Designing a minibinder against a bacterial antibiotic biosynthesis monooxygenase

Our target is a bacterial antibiotic biosynthesis monooxygenase: MTVLVTAEVQGQTRQGYEGMFSALSDGLKQAPGFVLHTAHPIEGGWRIIEVWQSKAEADQFFAKQVAPHLPPGIHPKRSIQELHSLLRS

We start from this minibinder: MASIEEKIKVNEEALEMVKRILKNPDSVSYDELSDLARKFEKISGNDDVTYKLYSFHRTVYPIDKPDLKEVEEEGEALIKALKESIEKLKKQQ

Backbone model:
């Protein structure tokens, strides 16, 4: 089931986000089930919004590629919702 | 390379922490479970259980309140996997 993954990364900065994006973007584009990634600043951190073809594929990417490399004090928390529809250009 | 005894110990630490969370999710902090998951990954060499620990961590500490039904389901699956892992390791001794 296609899912919307919202992550709020407390403590993340613009420079921190850009460094992680640069390090992860190639792996993300090649990750099974990846559809899209967006991000914007919020109070005290950054919000990431992604679409994945399944929760399991999103979870696997995070567990293998993101969680082991998070800097101290960076605390991503997420919300997942099943998507009823997805239309792309 | 971690010994069989070290692998058993980290599996037992994870088992106890998951049980603590199921009894009272507030008894374990975000960092305590995160640190354990990283230690487990380094010592255990068990990717399947490591993945379940990272998934459980995200389930326990969401943006809003955790879904306690989901916490219980993932926690019980993790307990089963950890007990099976411990049994297998003890047979290798």
């Amino acid at each position: 089931m296609t899912v919307l993954v919202t992550a709020e990364v407390q403590g993340q900065t613009r420079q921190g986000y850009e460094g992680m994006f640069s390090a992860l973007s190639d792996g993300l584009k090649q990750a099974p089930g990846f559809v899209l990634h967006t991000a914007h600043p919020i109070e005290g951190g950054w919000r990431i919004i992604e679409v994945w073809q399944s929760k399991a594929e999103a979870d696997q990417f995070f567990a293998k590629q993101v969680a082991p490399h998070l800097p101290p004090g960076i605390h991503p928390k997420r919300s997942i919702q099943e998507l009823h529809s997805l239309l792309r250009s | 390379m971690a010994s069989i005894e070290e692998k058993i110990k980290v599996n037992e630490e994870a088992l106890e922490m998951v049980k603590r969370i199921l009894k009272n999710p507030d008894s374990v902090s975000y960092d305590e479970l995160s640190d354990l998951a990283r230690k487990f990954e380094k010592i255990s060499g068990n990717d399947d259980v490591t993945y379940k620990l990272y998934s459980f961590h995200r389930t326990v500490y969401p943006i809003d309140k955790p879904d306690l039904k989901e916490v219980e389901e993932e926690g019980e699956a993790l307990i089963k996997a950890l007990k099976e892992s411990i049994e297998k390791l003890k047979k290798q001794q």

Every structure and every change in binding here comes from a computer model, and none has been measured.

The first step changes the binder's Tyr51 to Asn. On helix 3, the tyrosine lies against target Gln60 and Ala63. The variant ranks far better and becomes the running best. Asn51 hydrogen bonds to Gln60, and binder Glu41 gains a salt bridge with target Lys64. Perhaps removing the bulky ring lets the helices settle more favorably.

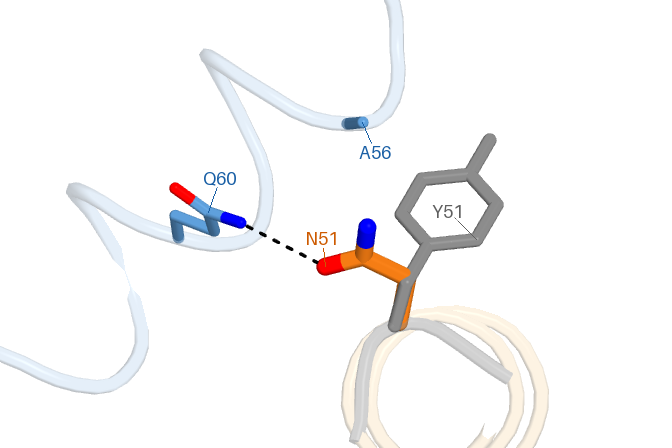
Tyr51 to Asn, with the old binder overlaid on the new pose, the old side chain gray, the new one orange, and target Ala56 and Gln60 blue. Throughout, dashed lines are the polar contacts of just the one model drawn; some don't hold up in repeat predictions, and the text doesn't count them.

Next we change Arg38 to Leu and Ile63 to Lys. Arg38, on helix 2, grazes target Ala63 and Ala67, while Ile63, in a loop, rests on target strand residues Thr6, Glu8, Lys77 and Arg78. The predicted loss is large. The binder cannot be placed reliably, though a lysine beside Lys77 and Arg78 might well be repelled.

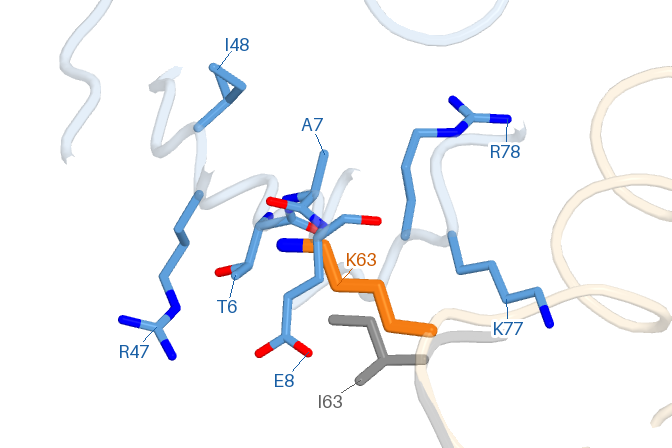
Ile63 to Lys, overlaid on the earlier pose, near target Glu8, Lys77 and Arg78.

Now take two loop mutations, Ser3 to Arg and Pro62 to Leu. Ser3 has no lasting contact, and Pro62 only brushes target Lys77 and Arg78. The calculation strongly disfavors the pair and finds no dependable pose. The contacts don't explain this, although proline's rigidity may help position binder Ile63.

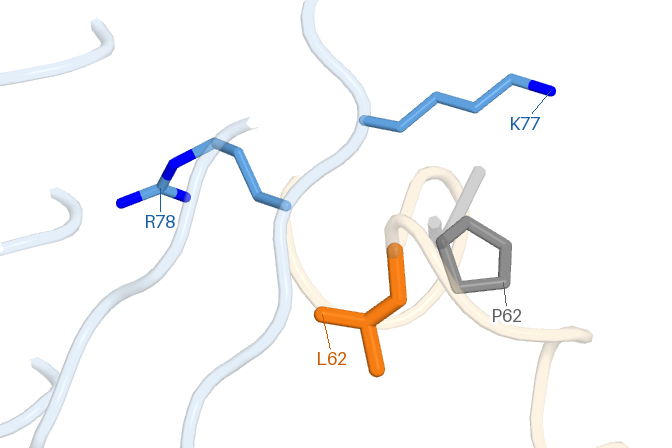
Pro62 to Leu beside target Lys77 and Arg78.

Step four combines Ser34 to Tyr, Arg38 to Trp and Ser55 to Arg. Ser34 has no steady partner, Arg38 skims target Ala63 and Ala67, and Ser55 just reaches target Asp59. This ranks far worse, with an uncertain pose. Enlarging all three side chains may crowd the interface.

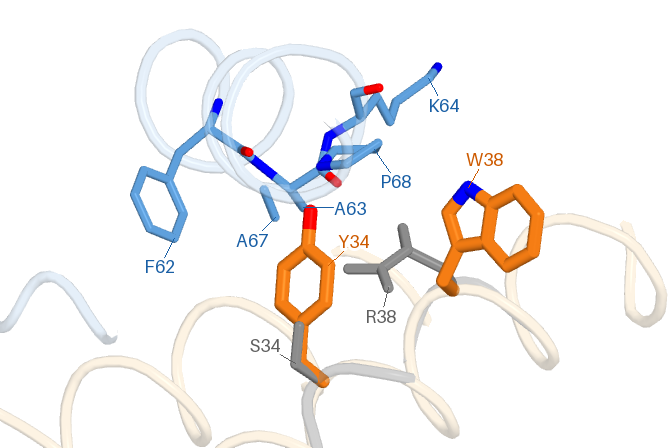
Ser34 to Tyr and Arg38 to Trp, overlaid on the earlier pose, near target Phe62, Ala63 and Ala67.

Then come Asp31 to Gln and Pro62 to Glu. Asp31 hydrogen bonds to target His75, and Pro62 sits at the edge of target Lys77 and Arg78. The predicted effect is strongly negative. No trustworthy pose emerges, and although the proline is again a suspect, it hasn't been changed alone.

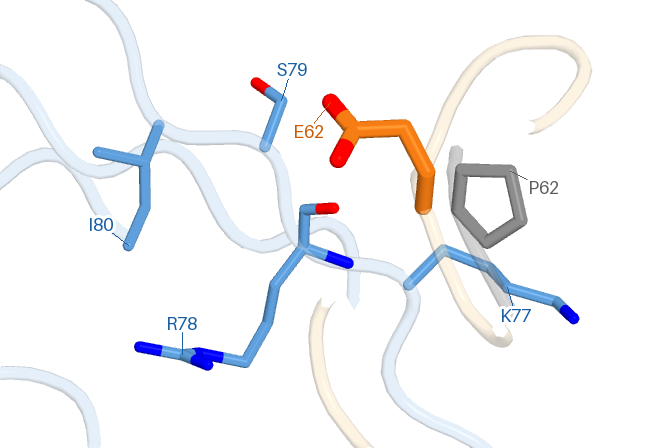
Pro62 to Glu alongside target Lys77 through Ile80.

Step six changes Glu41 to Gln, Arg58 to Gly and Ile63 to Pro. Glu41 pairs with target Lys64, Arg58 forms a salt bridge with target Asp59 and leans on Arg78 and Ile80, and Ile63 covers the strands. The result is a large predicted loss. The pose shifts, Gln41 bonds to the target's Ala63 backbone and Pro63 stays on the strands, but Gly58 hardly reaches Arg78. Losing the arginine's charge and reach plausibly contributes.

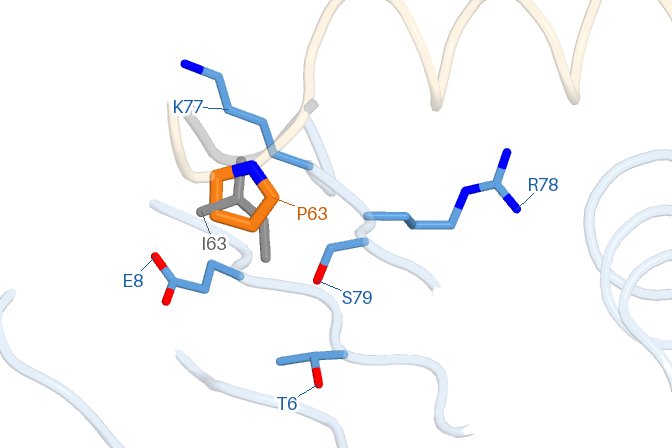
Ile63 to Pro among target Glu8, Lys77, Arg78 and Ser79.

Still building on step one, we try Ser34 to Trp, Glu41 to Gln and Ser55 to Ala. The serines make little or no contact, while Glu41 has its bridge to target Lys64. This is predicted to improve binding, and all three mutations carry forward. Trp34 nestles against target Phe62, Ala67 and Leu70, Gln41 hydrogen bonds to the target's Ala63 backbone, and Ala55 grazes target Asp59. Covering that hydrophobic patch is an attractive explanation, but we can't divide the credit.

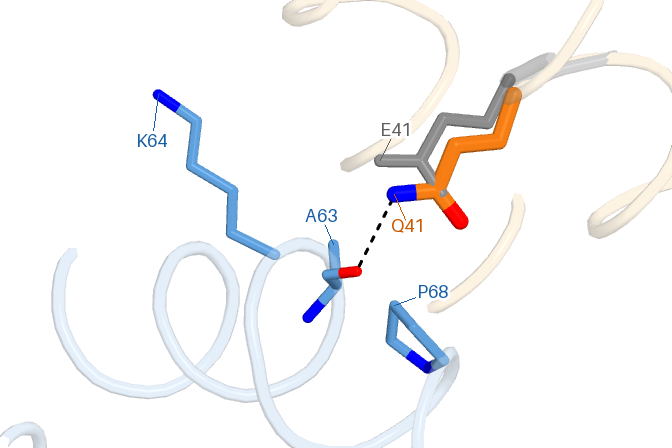
Glu41 to Gln near target Ala63, Lys64 and Pro68, with the old binder overlaid on the new pose.

From this running best we change Gln41 to Gly, at the residue bonded to the target's Ala63 backbone. It ranks worse. Glycine makes no steady contact, so the lost bond probably matters, and glycine may also loosen helix 2.

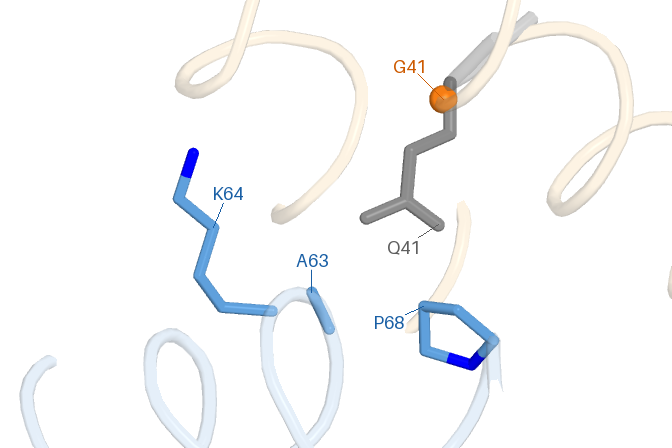
Gln41 to Gly opposite target Ala63, Lys64 and Pro68.

Step nine pairs Tyr30 to Val with Arg58 to Gln. Tyr30 lies on target His75 and Pro76 and bonds to the Pro76 backbone, while Arg58 bridges to target Asp59. The pair is strongly disfavored by the calculation. Val30 retains only His75. Gln58 still touches target Arg78 and Ile80 and bonds to the Arg78 backbone, but the salt bridge is gone, which may be costly.

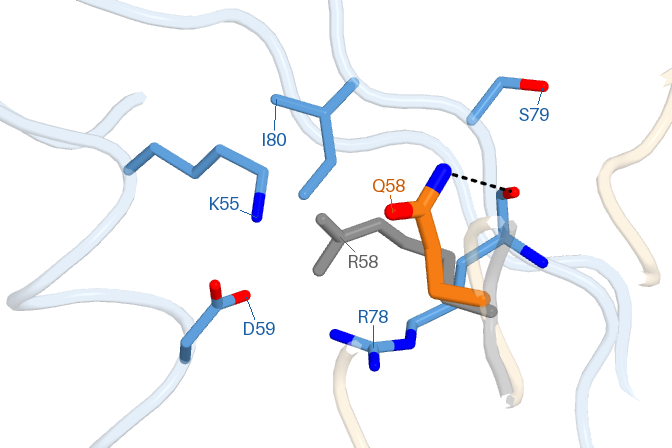
Arg58 to Gln among target Asp59, Arg78 and Ile80.

What about Tyr30 to Ser alone, replacing that same ring on target His75 and Pro76? The ranking is essentially unchanged, and the running best keeps its tyrosine. Ser30 scarcely meets His75, but binder Trp34 picks up both target residues, perhaps compensating. That points toward Arg58 as the larger loss in the previous step.

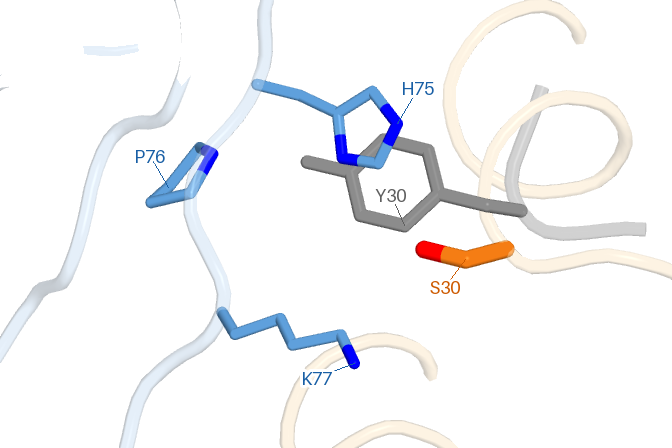
Tyr30 to Ser beside target His75, Pro76 and Lys77.

Another single mutation follows, Ile63 to Trp, where isoleucine contacts target Thr6, Glu8, Lys77 and Arg78. It is predicted to impair binding severely. Tryptophan gains target Ser79 but loses Arg78, suggesting that this strand surface fits a compact, branched side chain better than a broad ring.

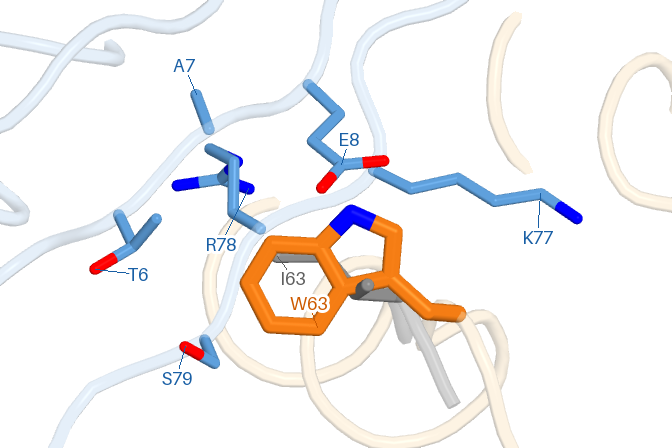
Ile63 to Trp against target Thr6, Glu8 and Lys77 through Ser79.

Step twelve brings Arg38 to Leu, Asn51 to Leu and Tyr61 to Gln. Arg38 now rests on target Ala67 and Pro68, Asn51 brushes target Asp59, Gln60 and Ala63, and Tyr61 skims target Lys77 and Arg78. The variant ranks far worse. Leu38 keeps only Ala67, Leu51 meets Gln60, and Gln61 remains peripheral. Losing Pro68 may contribute, but the contacts hardly explain so large a drop.

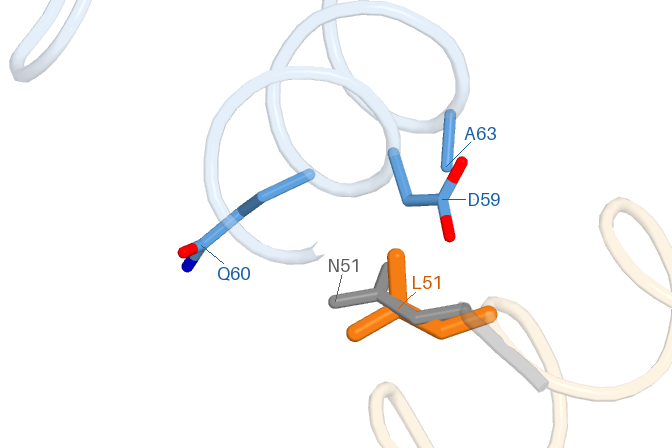
Asn51 to Leu facing target Asp59, Gln60 and Ala63.

Now consider Asn51 to Ser, Arg58 to Ala and Ile63 to Trp. Asn51 lightly touches the target helix, Arg58 pairs with target Asp59, and Ile63 sits on the strands. We get a large predicted loss. Ser51 bonds to the Asp59 backbone, but Ala58 cannot form the salt bridge and Trp63 loses target Arg78. Judging from step eleven, the tryptophan alone could account for this.

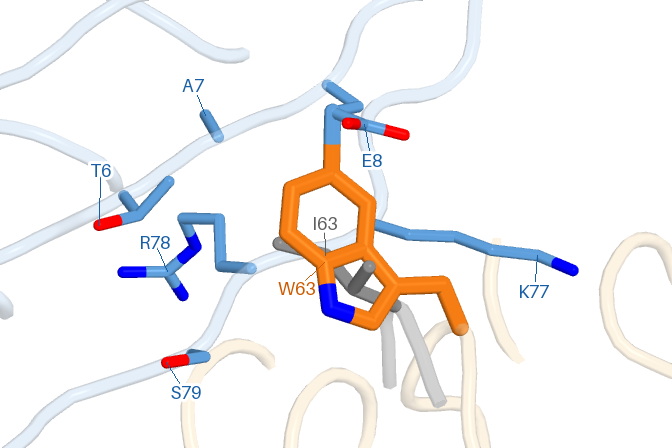
Ile63 to Trp near target Thr6, Glu8, Lys77 and Arg78.

Next are Arg38 to Ile and Tyr54 to Glu. Arg38 contacts target Ala67 and Pro68, and Tyr54, on helix 3, covers target Phe62, Ala63 and Ala67. The calculation heavily disfavors this combination. Ile38 holds only Ala67, and Glu54 only Ala63. A carboxylate is probably a poor match for such a nonpolar surface.

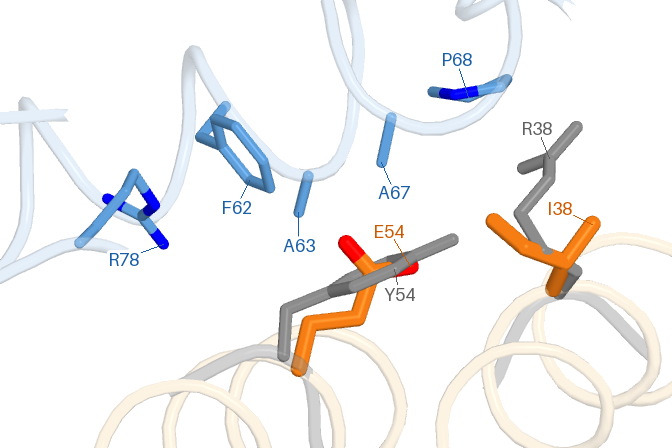
Tyr54 to Glu and Arg38 to Ile across from target Phe62, Ala63, Ala67 and Pro68.

Step fifteen makes Arg38 to Val, Ile63 to Asp and Glu74 to Trp. Arg38 lies on target Ala67 and Pro68, Ile63 lies on the strands, and Glu74, on helix 4, just reaches target Lys55. The predicted effect is sharply negative. Without a reliable pose we can only guess, but aspartate would put negative charge near target Glu8.

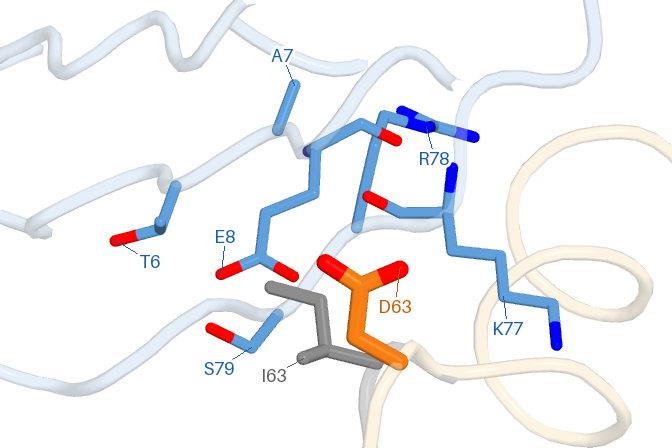
Ile63 to Asp, overlaid on the earlier pose, near target Thr6, Glu8 and Lys77.

We then combine Tyr30 to Val and Arg38 to Leu. The tyrosine touches target His75 and Pro76, and the arginine target Ala67 and Pro68. This ranks worse. Both new side chains lose their proline contact. Since serine is tolerated at position 30, shortening Arg38 seems the likelier cause.

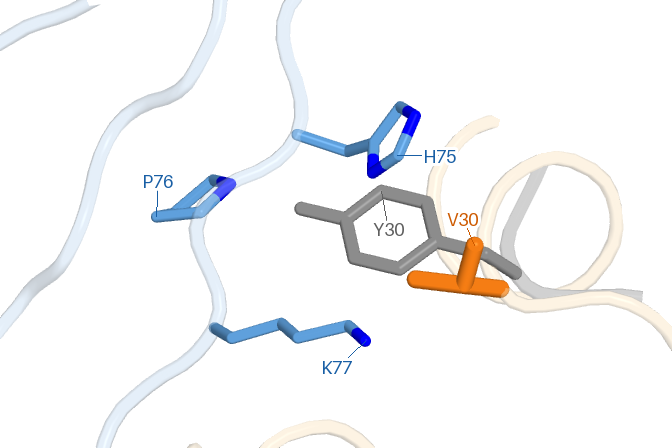
Tyr30 to Val next to target His75, Pro76 and Lys77.

Step seventeen changes Tyr54 to Phe and Glu74 to Ser. Tyr54 covers target Phe62, Ala63 and Ala67 and has a hydrogen bond with Arg78, while Glu74 grazes target Lys55. The calculation favors the pair, giving a new running best. Phe54 keeps just the alanines, Ser74 has no steady contact, and binder Arg58 is no longer close to the like-charged Lys55. Reduced repulsion or a more hydrophobic ring might help, but neither mutation is isolated.

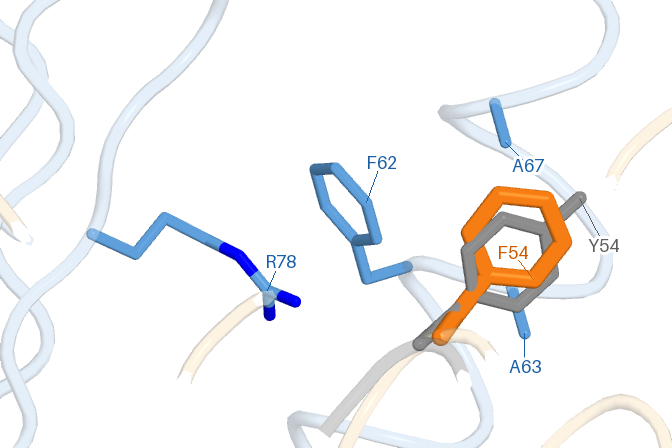
Tyr54 to Phe among target Phe62, Ala63, Ala67 and Arg78.

On that design we try Trp34 to Met, Asn51 to Tyr and Phe54 to Leu. Trp34 spans target Phe62, Ala67, Leu70 and Pro76, Asn51 touches target Gln60, and Phe54 meets target Ala63 and Ala67. The outcome is a predicted loss. Tyr51 adds contacts and Leu54 keeps the alanines, but Met34 holds only Phe62. Uncovering the hydrophobic patch may hurt, as may restoring the tyrosine removed in step one.

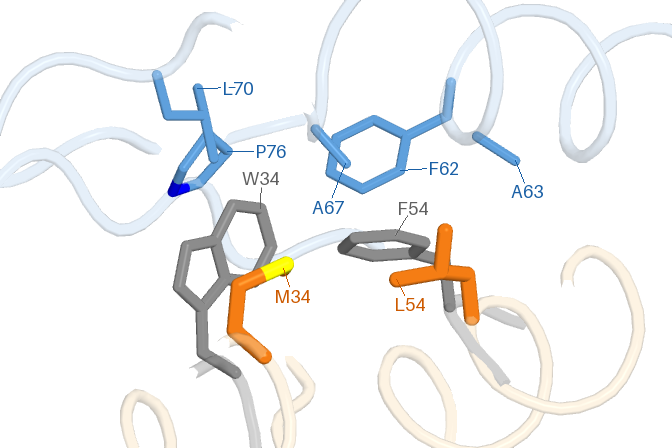
Trp34 to Met and Phe54 to Leu near target Phe62, Ala67, Leu70 and Pro76.

The best design overall comes from step seventeen and ranks far better than the start. It carries Ser34 to Trp, Glu41 to Gln, Tyr51 to Asn, Tyr54 to Phe, Ser55 to Ala and Glu74 to Ser: MASIEEKIKVNEEALEMVKRILKNPDSVSYDELWDLARKFQKISGNDDVTNKLFAFHRTVYPIDKPDLKEVEESGEALIKALKESIEKLKKQQ

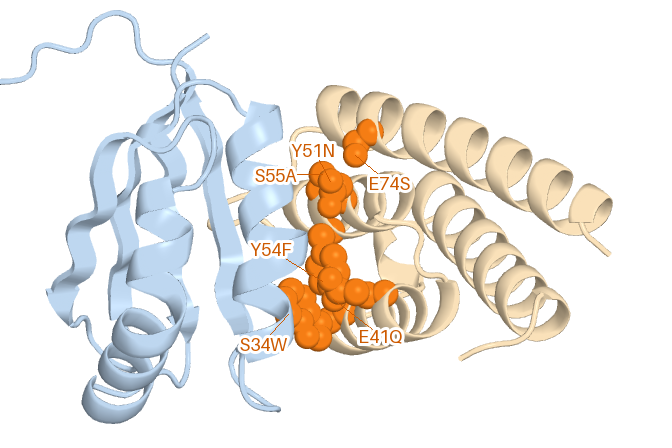
The final complex, with the target pale blue, the binder pale orange and the changed side chains as orange spheres.

So what does this target want? The predictions favor aromatic cover for its hydrophobic patch around Phe62, Ala63, Ala67 and Leu70, supplied by binder Trp34 and Phe54. Around that core, they favor a small polar Asn51, a Gln41 that reaches the target backbone, a long Arg38 extending to target Pro68, and a positive Arg58 paired with target Asp59. On the target's strands they favor the binder's compact Ile63, perhaps supported by Pro62, while binder position 30 tolerates serine.

Single mutations support the choices at binder positions 41, 51 and 63, where the calculation disfavors glycine, tyrosine and tryptophan, respectively. With less certainty, because those mutations come in groups, it also argues against shortening Arg38, removing the charge of Arg58, replacing Pro62, or putting a charge at binder position 54 or 63.